A phenylalanine among the charged side chains of a helix stood out at the binding site on this target, a MerR family transcriptional regulator from Flavobacterium. The binder was a nanobody. All structures and binding effects here were computed, not measured, and may be mistaken.

Target sequence: MSMKRMLSIEEYCKLHGTESKFLLELEQNGLIEIVVENSAHYISVEKLQDLERYRIWHYELNVNIEGIDIIENLLEKQRFFQEEIGRLRNRLGVYESDGDL

Starting nanobody: QVQLQESGGGLVQAGGSLRLSCAASGRNFSWYPLGWYRQAPGKERELVATIKFADITDYADSVRGRFTIARDNAKNTVYLQMNSLNPEDTAVYYCNAERKSAGSGSSIHYWGQGTQVTVSS

The predicted pose of the binder on its target:
Amino acid sequence: MSMKRMLSIEEYCKLHGTESKFLLELEQNGLIEIVVENSAHYISVEKLQDLERYRIWHYELNVNIEGIDIIENLLEKQRFFQEEIGRLRNRLGVYESDGDL
Amino acid sequence: QVQLQESGGGLVQAGGSLRLSCAASGRNFSWYPLGWYRQAPGKERELVATIKFADITDYADSVRGRFTIARDNAKNTVYLQMNSLNPEDTAVYYCNAERKSAGSGSSIHYWGQGTQVTVSS
């Protein structure tokens, strides 16, 4: 049992007018994680910002599930390389004369 | 759904070598970081090696210089070349694929069933 807050998928779908089928497709593609407890389906509050982005992309921007998958992969790749560039710049700063280092 | 299947484990004498393979199936999973973990009897599962975007690799200190992770994207397969094996490397080795969210930063992990590596003294 997680100590983190969980939100019912049924409640989410009612609040936002969202089909549960869409959330199941997201999970099937590894974009969200659904926890089953007592025959009910839940998502952690931490994953809600991901779900909100996917919902907007799908329903407001007409991006299909395959497109969401590609966009998420590209965004994580970008985040990863931005981190790597930062690490490399820090290492380079150790060798250059910088009064603040 | 992503499915991972390891192979190449077995019994080997100390000082020997083995090459593990992990075939990945499922859509788009070849795009994600892959790795090898191991779990020895009575111990927690530990990271052994990862291969990430642009084939950036990382290794546990205990295996650095002896193990090499590599990927073949055409075959959706990741390998672990294990050289200079010692009895402390005895464990079940698991293949892993990680899907990390760019937004929340949380990860979903997919695991293989594991392959046994036993190093005799």
């Amino acid at each position: 049992m997680s100590m983190k807050r969980m939100l019912s998928i049924e409640e989410y779908c009612k609040l936002h007018g969202t089909e549960s089928k869409f959330l199941l497709e997201l999970e099937q593609n590894g974009l969200i994680e659904i926890v089953v407890e007592n025959s009910a389906h839940y998502i952690s509050v931490e994953k809600l910002q991901d779900l909100e982005r996917y919902r907007i992309w799908h329903y407001e921007l007409n991006v299909n599930i395959e497109g969401i998958d590609i966009i998420e992969n590209l965004l994580e790749k970008q985040r990863f390389f931005q981190e790597e560039i930062g690490r490399l710049r820090n290492r380079l700063g150790v060798y250059e004369s910088d009064g603040d280092l | 759904q992503v499915q991972l299947q390891e192979s190449g484990g077995g019994l080997v004498q100390a000082g020997g070598s083995l090459r593990l393979s992990c075939a990945a199936s499922g859509r788009n999973f070849s795009w994600y970081p892959l790795g090898w973990y191991r779990q020895a009897p009575g111990k927690e599962r530990e990271l052994v090696a990862t291969i990430k975007f642009a084939d950036i690799t990382d290794y546990a200190d205990s295996v650095r210089g002896r193990f090499t992770i590599a990927r073949d994207n055409a075959k959706n397969t990741v390998y672990l070349q294990m050289n200079s094996l010692n009895p402390e490397d005895t464990a079940v080795y698991y293949c892993n694929a990680e899907r990390k969210s760019a937004g929340s930063g949380s990860s979903i992990h997919y695991w293989g069933q594991g392959t046994q590596v036993t190093v005799s003294s």

Numbering runs sequentially along each chain, not by an antibody scheme. Initially, the binder's CDR2 loop lay against that phenylalanine, target Phe80. CDR1 touched target Asp69 and Asn73, while CDR3 crossed a polar surface that included target Asp50, Glu72 and Glu76. Each trial mutated the parent sequence, the best binder design so far.

## Trial 1: positions 56 and 104

Ile56→Thr + Ser104→Ala was predicted to impair binding severely. Ile56 had rested on target Phe80 and Glu84, and Ser104 had hydrogen-bonded to target Asp50. The variant could not be placed reliably, and losing either the nonpolar surface or the serine hydroxyl may have mattered.

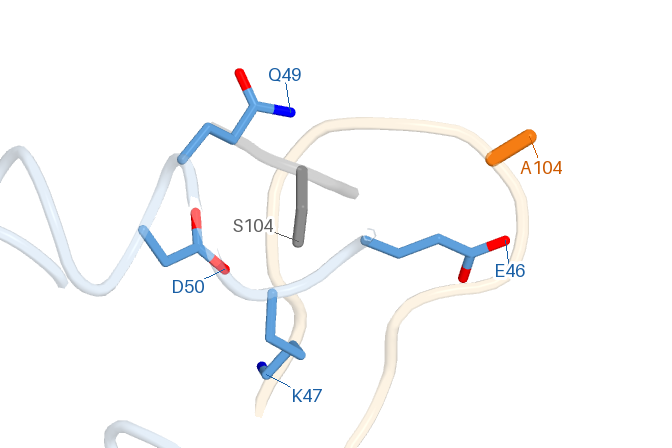
Ser104→Ala overlaid on the parent's pose, with the old side chain gray, the new one orange, and target Glu46, Lys47, Gln49 and Asp50 blue. Throughout, dashed lines are the polar contacts of just the one model drawn; only those that persist from model to model count as bonds in the text.

## Trial 2: positions 99 and 100

With Arg99→Tyr + Lys100→Arg, predicted affinity was far lower, and no dependable pose emerged. Lys100 had lain against target Glu76. Arg99 had formed a salt bridge with target Asp69 and hydrogen bonds to the target backbone at Asn29 and Asp69, a network that uncharged tyrosine probably could not reproduce.

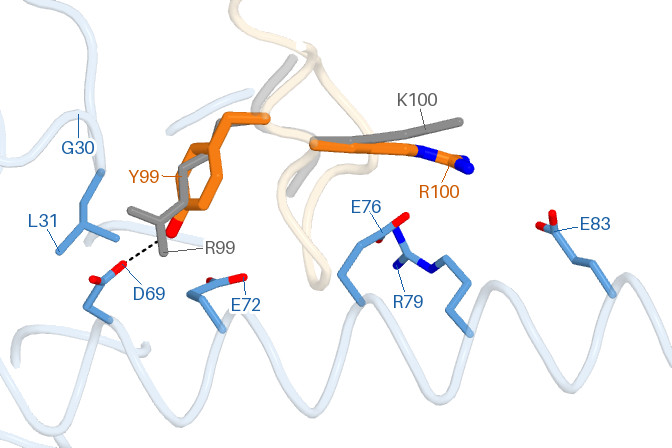
Arg99→Tyr + Lys100→Arg, with target Asp69, Glu72, Glu76 and Arg79.

## Trial 3: positions 99 and 102

Arg99→Thr + Ala102→Arg made a much poorer predicted binder, with an uncertain pose. Besides removing the partner of target Asp69, it put a long side chain where alanine had fitted against target Leu75 and Glu76, possibly crowding them.

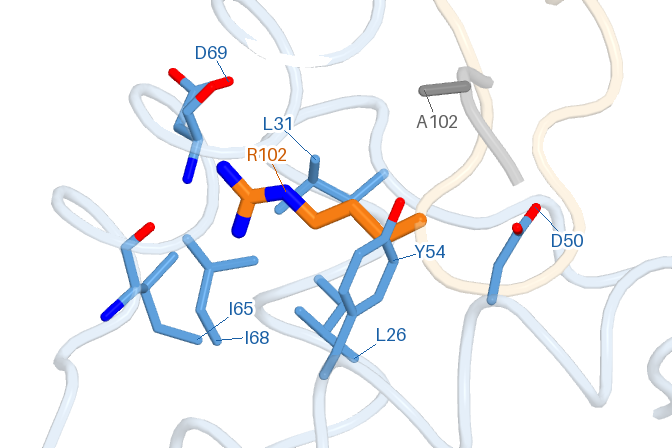
Ala102→Arg overlaid on the parent's pose, with target Leu31, Asp50, Tyr54 and Ile68.

## Trial 4: positions 100 and 103

The modelled interface deteriorated with Lys100→Ser + Gly103→Ser. The Ser100 backbone hydrogen-bonded to target Glu76, and Ser103 to target Arg53, which glycine had only grazed. However, Ile56 lost contact with target Glu84 and Ala102 with target Glu76, perhaps outweighing the new bonds.

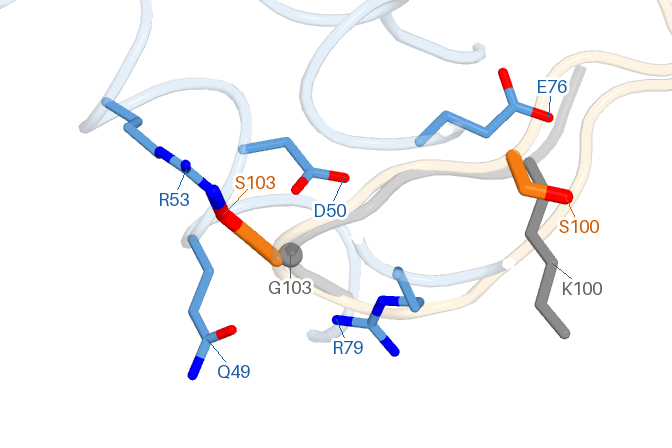
Lys100→Ser + Gly103→Ser, with target Arg53, Glu76 and Arg79.

## Trial 5: positions 31 and 100

Trp31→Asp + Lys100→Arg was predicted to improve binding and became the parent sequence. Asp31 kept tryptophan's contact with target Asn73 but gave up target Ile70. Arg100 added a salt bridge to target Glu76 and lay against target Arg79 despite their like charges. Arginine's flat, charged tip may suit both roles, though neither mutation was tested alone.

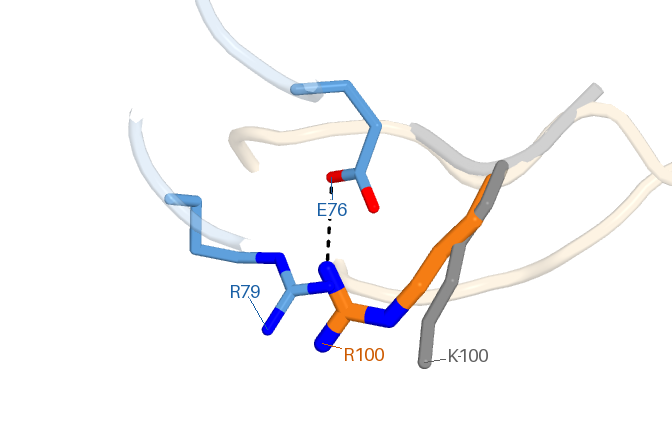
Lys100→Arg, with target Glu76 and Arg79.

## Trial 6: positions 101 and 104

Ser101→Tyr + Ser104→Tyr was predicted to diminish binding sharply. Both serines had hydrogen-bonded to target Asp50, and the variant found no convincing pose. Tyrosine retains a hydroxyl, but its ring probably holds that group too far out.

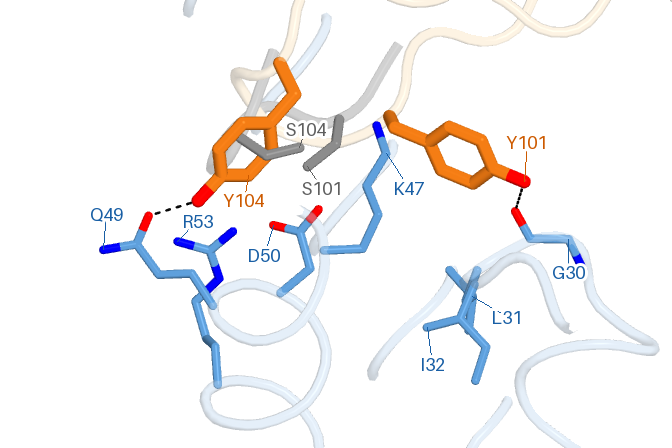
Ser101→Tyr + Ser104→Tyr, with target Lys47, Gln49, Asp50 and Arg53.

## Trial 7: position 33

Predicted affinity was higher with Pro33→Tyr, which was carried forward. Proline had made no lasting contact, whereas tyrosine hydrogen-bonded to target Glu76 and Arg79 and leaned on target Glu76 and Phe80. A ring with a polar tip appeared well suited to this meeting of aromatic and charged residues.

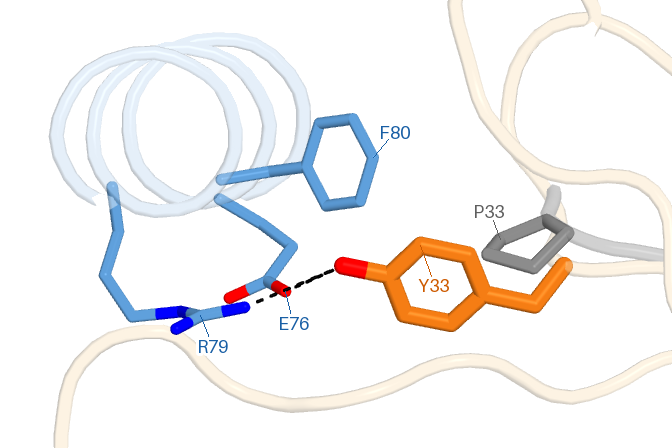
Pro33→Tyr, with target Glu76, Arg79 and Phe80.

## Trial 8: position 102

Ala102→Ser left predicted binding about the same and was not adopted. Serine stayed against target Leu75 and Glu76 and added hydrogen bonds to target Arg53 and Glu72, but its backbone no longer bonded to target Glu76. The gains and losses may have cancelled.

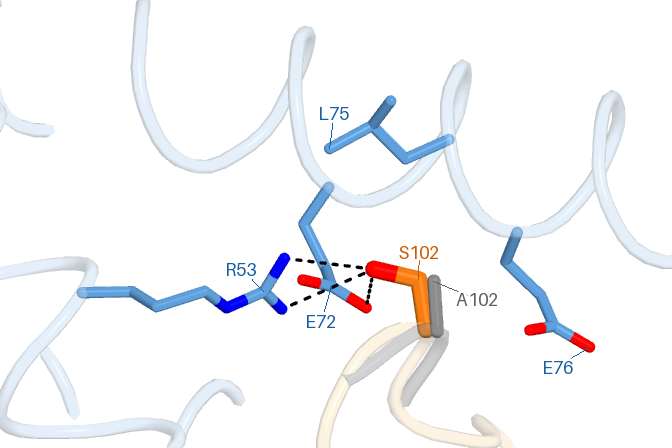
Ala102→Ser, with target Arg53, Glu72, Leu75 and Glu76.

## Trial 9: positions 54 and 104

After Ala54→Gly + Ser104→Leu, the modelled interface deteriorated greatly. Without alanine's methyl group, Gly54 scarcely reached target Phe81. Leu104 touched target Gln49 but lacked serine's hydrogen bonds to target Asp50. The salt bridge from Arg100 to target Glu76 also disappeared, suggesting a wider disturbance of CDR3.

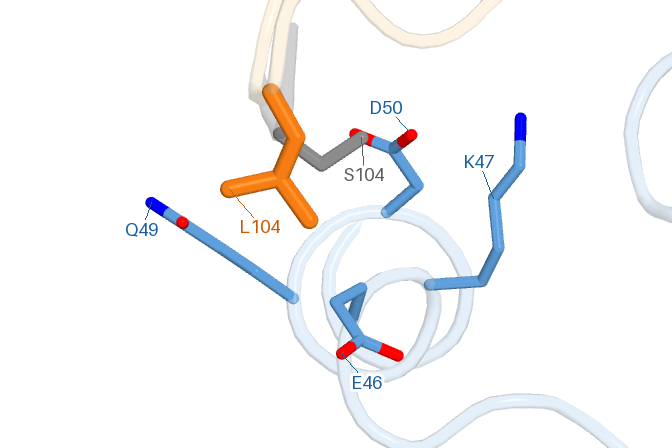
Ser104→Leu, with target Glu46, Lys47, Gln49 and Asp50.

## Trial 10: positions 27 and 99

Arg27→Tyr + Arg99→Asn gave far lower predicted affinity and no trustworthy pose. Both arginines had formed salt bridges with target Asp69, and Arg99 had also engaged target Asn29, Leu31 and Asn73. Neutral replacements presumably left the aspartate without a countercharge.

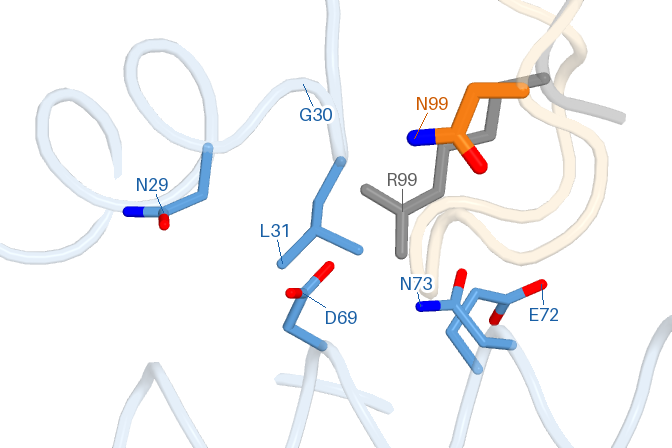
Arg99→Asn overlaid on the parent's pose, with target Asn29, Leu31, Asp69 and Asn73.

## Trial 11: positions 56 and 99

Ile56→Arg + Arg99→Met was predicted to impair binding heavily. The nanobody adopted a different pose, in which Met99 made no stable contact. Arg56 left isoleucine's place on target Phe80 and Glu84 and took over target Asn29 and Asp69, the former partners of Arg99. That switch suggested this spot strongly favors an arginine.

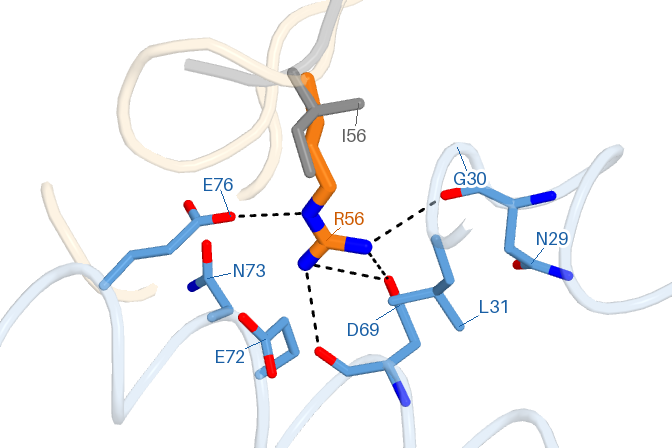
Ile56→Arg, with the parent overlaid on the new pose, beside target Asn29, Asp69 and Glu76.

## Trial 12: position 107

Ser107→Val produced a much poorer predicted binder. Neither residue consistently touched the target, so direct contacts did not explain the result. Elsewhere, Arg100 lost its salt bridge to target Glu76 and Tyr33 its packing there, possibly through a change in loop shape.

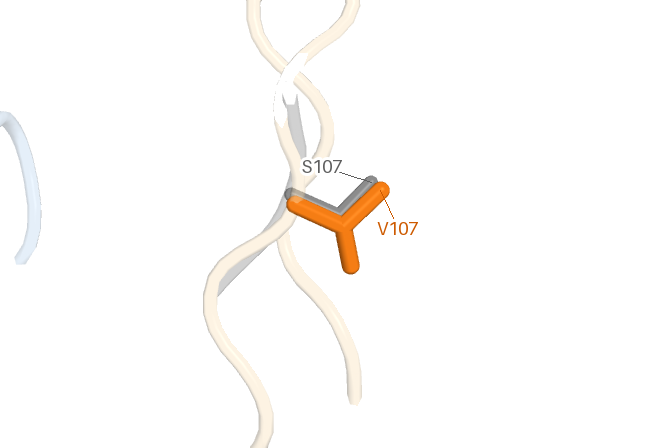
Ser107→Val, with no target residue near enough to be drawn.

## Trial 13: positions 31 and 102

With Asp31→Phe + Ala102→Asn, predicted affinity was essentially unchanged, and the parent sequence stood. Phe31 traded a hydrogen bond to target Asn73 and a salt bridge to target Lys77 for packing against target Asp69 and Ile70. Asn102 added hydrogen bonds to target Arg53 and the target backbone at Leu75, while Tyr33 lost its bond to target Arg79.

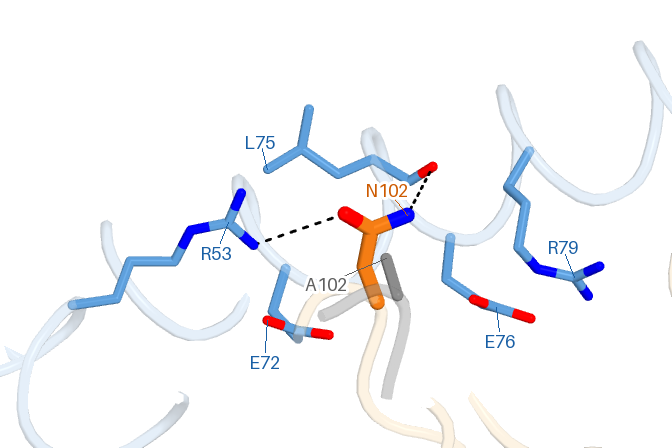
Ala102→Asn, with target Arg53, Glu72, Leu75 and Glu76.

## Trial 14: position 100

Arg100→His made little difference to predicted binding and was not kept. Histidine still lay against target Glu76 and Arg79, with a hydrogen bond to the glutamate replacing the salt bridge. A flat polar group may be enough here.

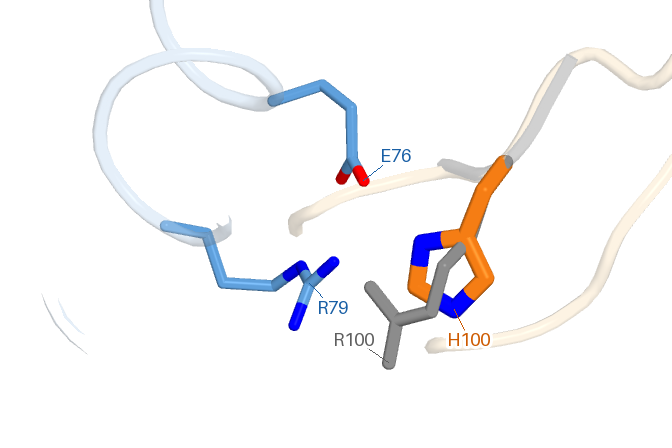
Arg100→His, with target Glu76 and Arg79.

## Trial 15: positions 53 and 102

Phe53→His + Ala102→Ser was predicted to boost binding, and both mutations entered the parent sequence. His53 preserved the ring contacts with target Lys77, Phe80 and Phe81 while adding a hydrogen bond to target Glu76. Ser102 bonded to target Arg53, Glu72 and Arg79, and Arg100 gained a salt bridge to target Glu83. Because Ala102→Ser alone had been neutral, the gain appeared to need His53, by itself or together with the serine.

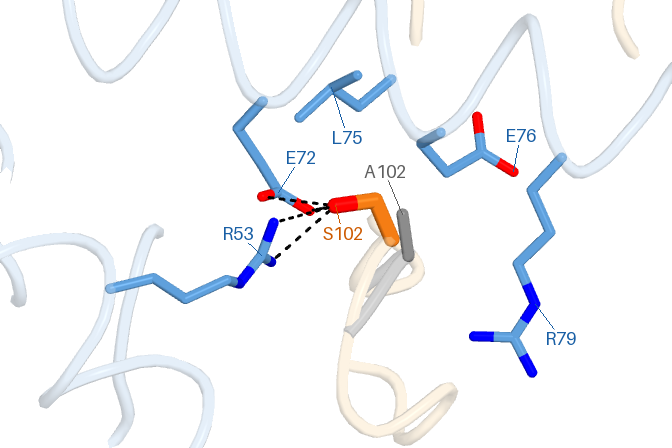
Ala102→Ser, with target Arg53, Glu72, Glu76 and Arg79.

## Trial 16: position 33

Tyr33→Ile lowered predicted affinity. Isoleucine lost tyrosine's contacts with target Glu76 and Phe80, and the backbone bonds from Ser102 and Gly103 to target Arg79 vanished too. A nonpolar side chain without tyrosine's reach and hydroxyl seemed insufficient.

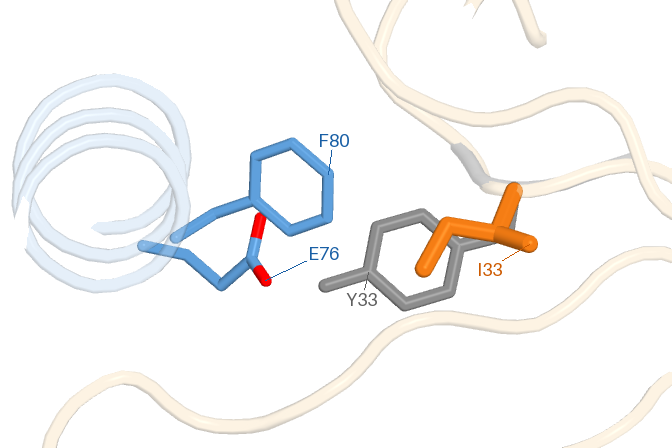
Tyr33→Ile, with target Glu76 and Phe80.

## Trial 17: positions 27 and 56

Arg27→Phe + Ile56→Lys was predicted to diminish binding drastically, leaving the pose unresolved. Phenylalanine could not supply arginine's hydrogen bond to the target backbone at Gln28, and lysine put a charge where isoleucine had covered target Phe80. Either could have been responsible.

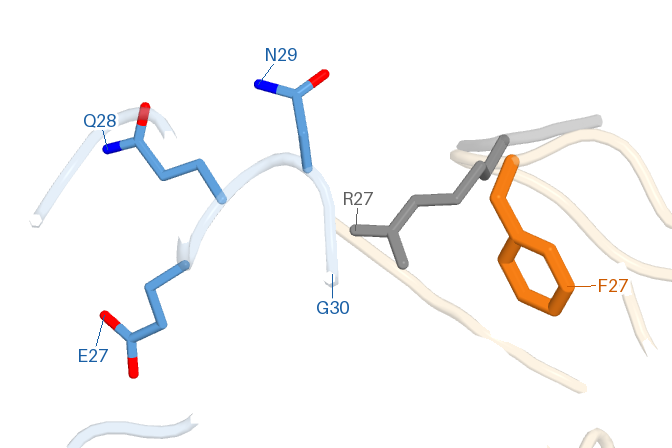
Arg27→Phe overlaid on the parent's pose, with target Glu27, Gln28 and Asn29.

## Trial 18: positions 105 and 108

Gly105→Pro + Ile108→Pro was a far poorer predicted binder, with no reliable placement. Gly105 had only brushed target Arg79, but Ile108 had sat against target Ile32, Glu33 and Lys47. Prolines restrict the backbone and may have distorted CDR3 as well as disrupting that packing.

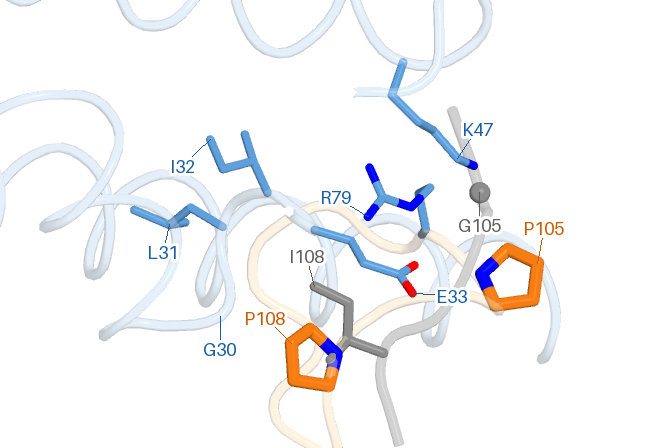
Gly105→Pro + Ile108→Pro, with target Ile32, Glu33, Lys47 and Arg79.

## Trial 19: positions 33 and 53

Under Tyr33→Gly + His53→Phe, the modelled interface deteriorated. Gly33 made no sustained contact, while Phe53 kept the ring packing but lacked histidine's hydrogen bond. Both positions thus stopped hydrogen-bonding to target Glu76, a plausible reason for the decline.

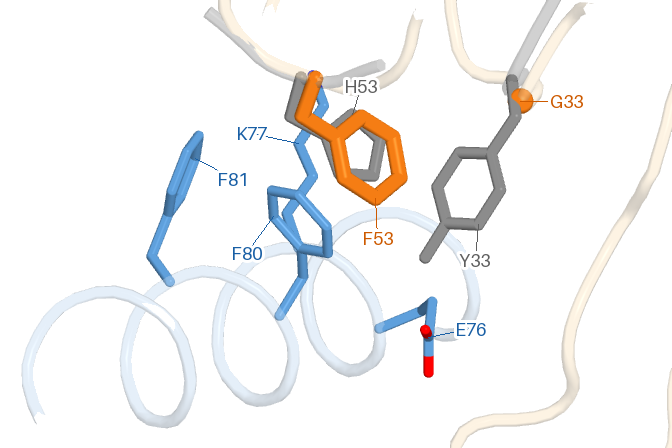
Tyr33→Gly + His53→Phe, with target Glu76, Lys77, Phe80 and Phe81.

## What the predictions favor

The best design came from trial 15 and carried Trp31→Asp + Pro33→Tyr + Phe53→His + Lys100→Arg + Ala102→Ser. It was a far better predicted binder than the starting nanobody, with a confidently modelled interface.

Final nanobody: QVQLQESGGGLVQAGGSLRLSCAASGRNFSDYYLGWYRQAPGKERELVATIKHADITDYADSVRGRFTIARDNAKNTVYLQMNSLNPEDTAVYYCNAERRSSGSGSSIHYWGQGTQVTVSS

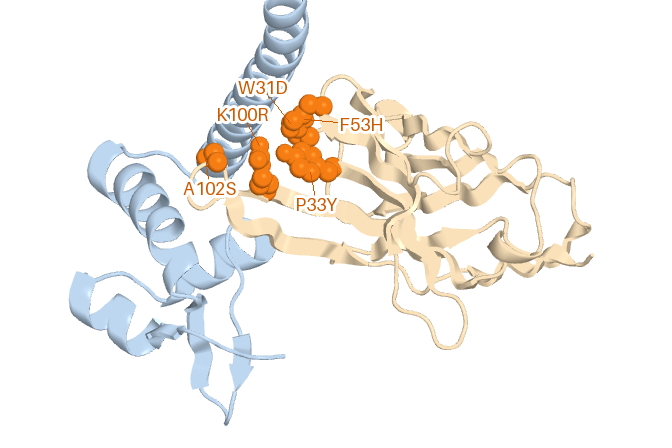
The whole final complex, with the target pale blue, the binder pale orange and the side chains that differ from the start as orange spheres.

The predictions favor a binder that surrounds target Glu76 with flat, polar side chains: tyrosine at 33, histidine at 53, and arginine or histidine at 100. They also favor keeping Arg99 against target Asp69, the small hydroxyl-bearing Ser101 and Ser104 against target Asp50, and nonpolar Ala54, Ile56 and Ile108 against target Phe81, Phe80 and Ile32, respectively. Those retained positions were changed only in pairs of mutations, so their individual weights remain inferred.

Binder positions 31 and 102 appeared more tolerant, although the variant with arginine at 102 fared badly. The predictions argue against replacing Arg99, shortening Tyr33, putting polar or charged residues at 56, and introducing bulky side chains or prolines into the serine- and glycine-rich part of CDR3. That caution extends to Ser107, where even valine sharply lowered predicted affinity without consistently touching the target.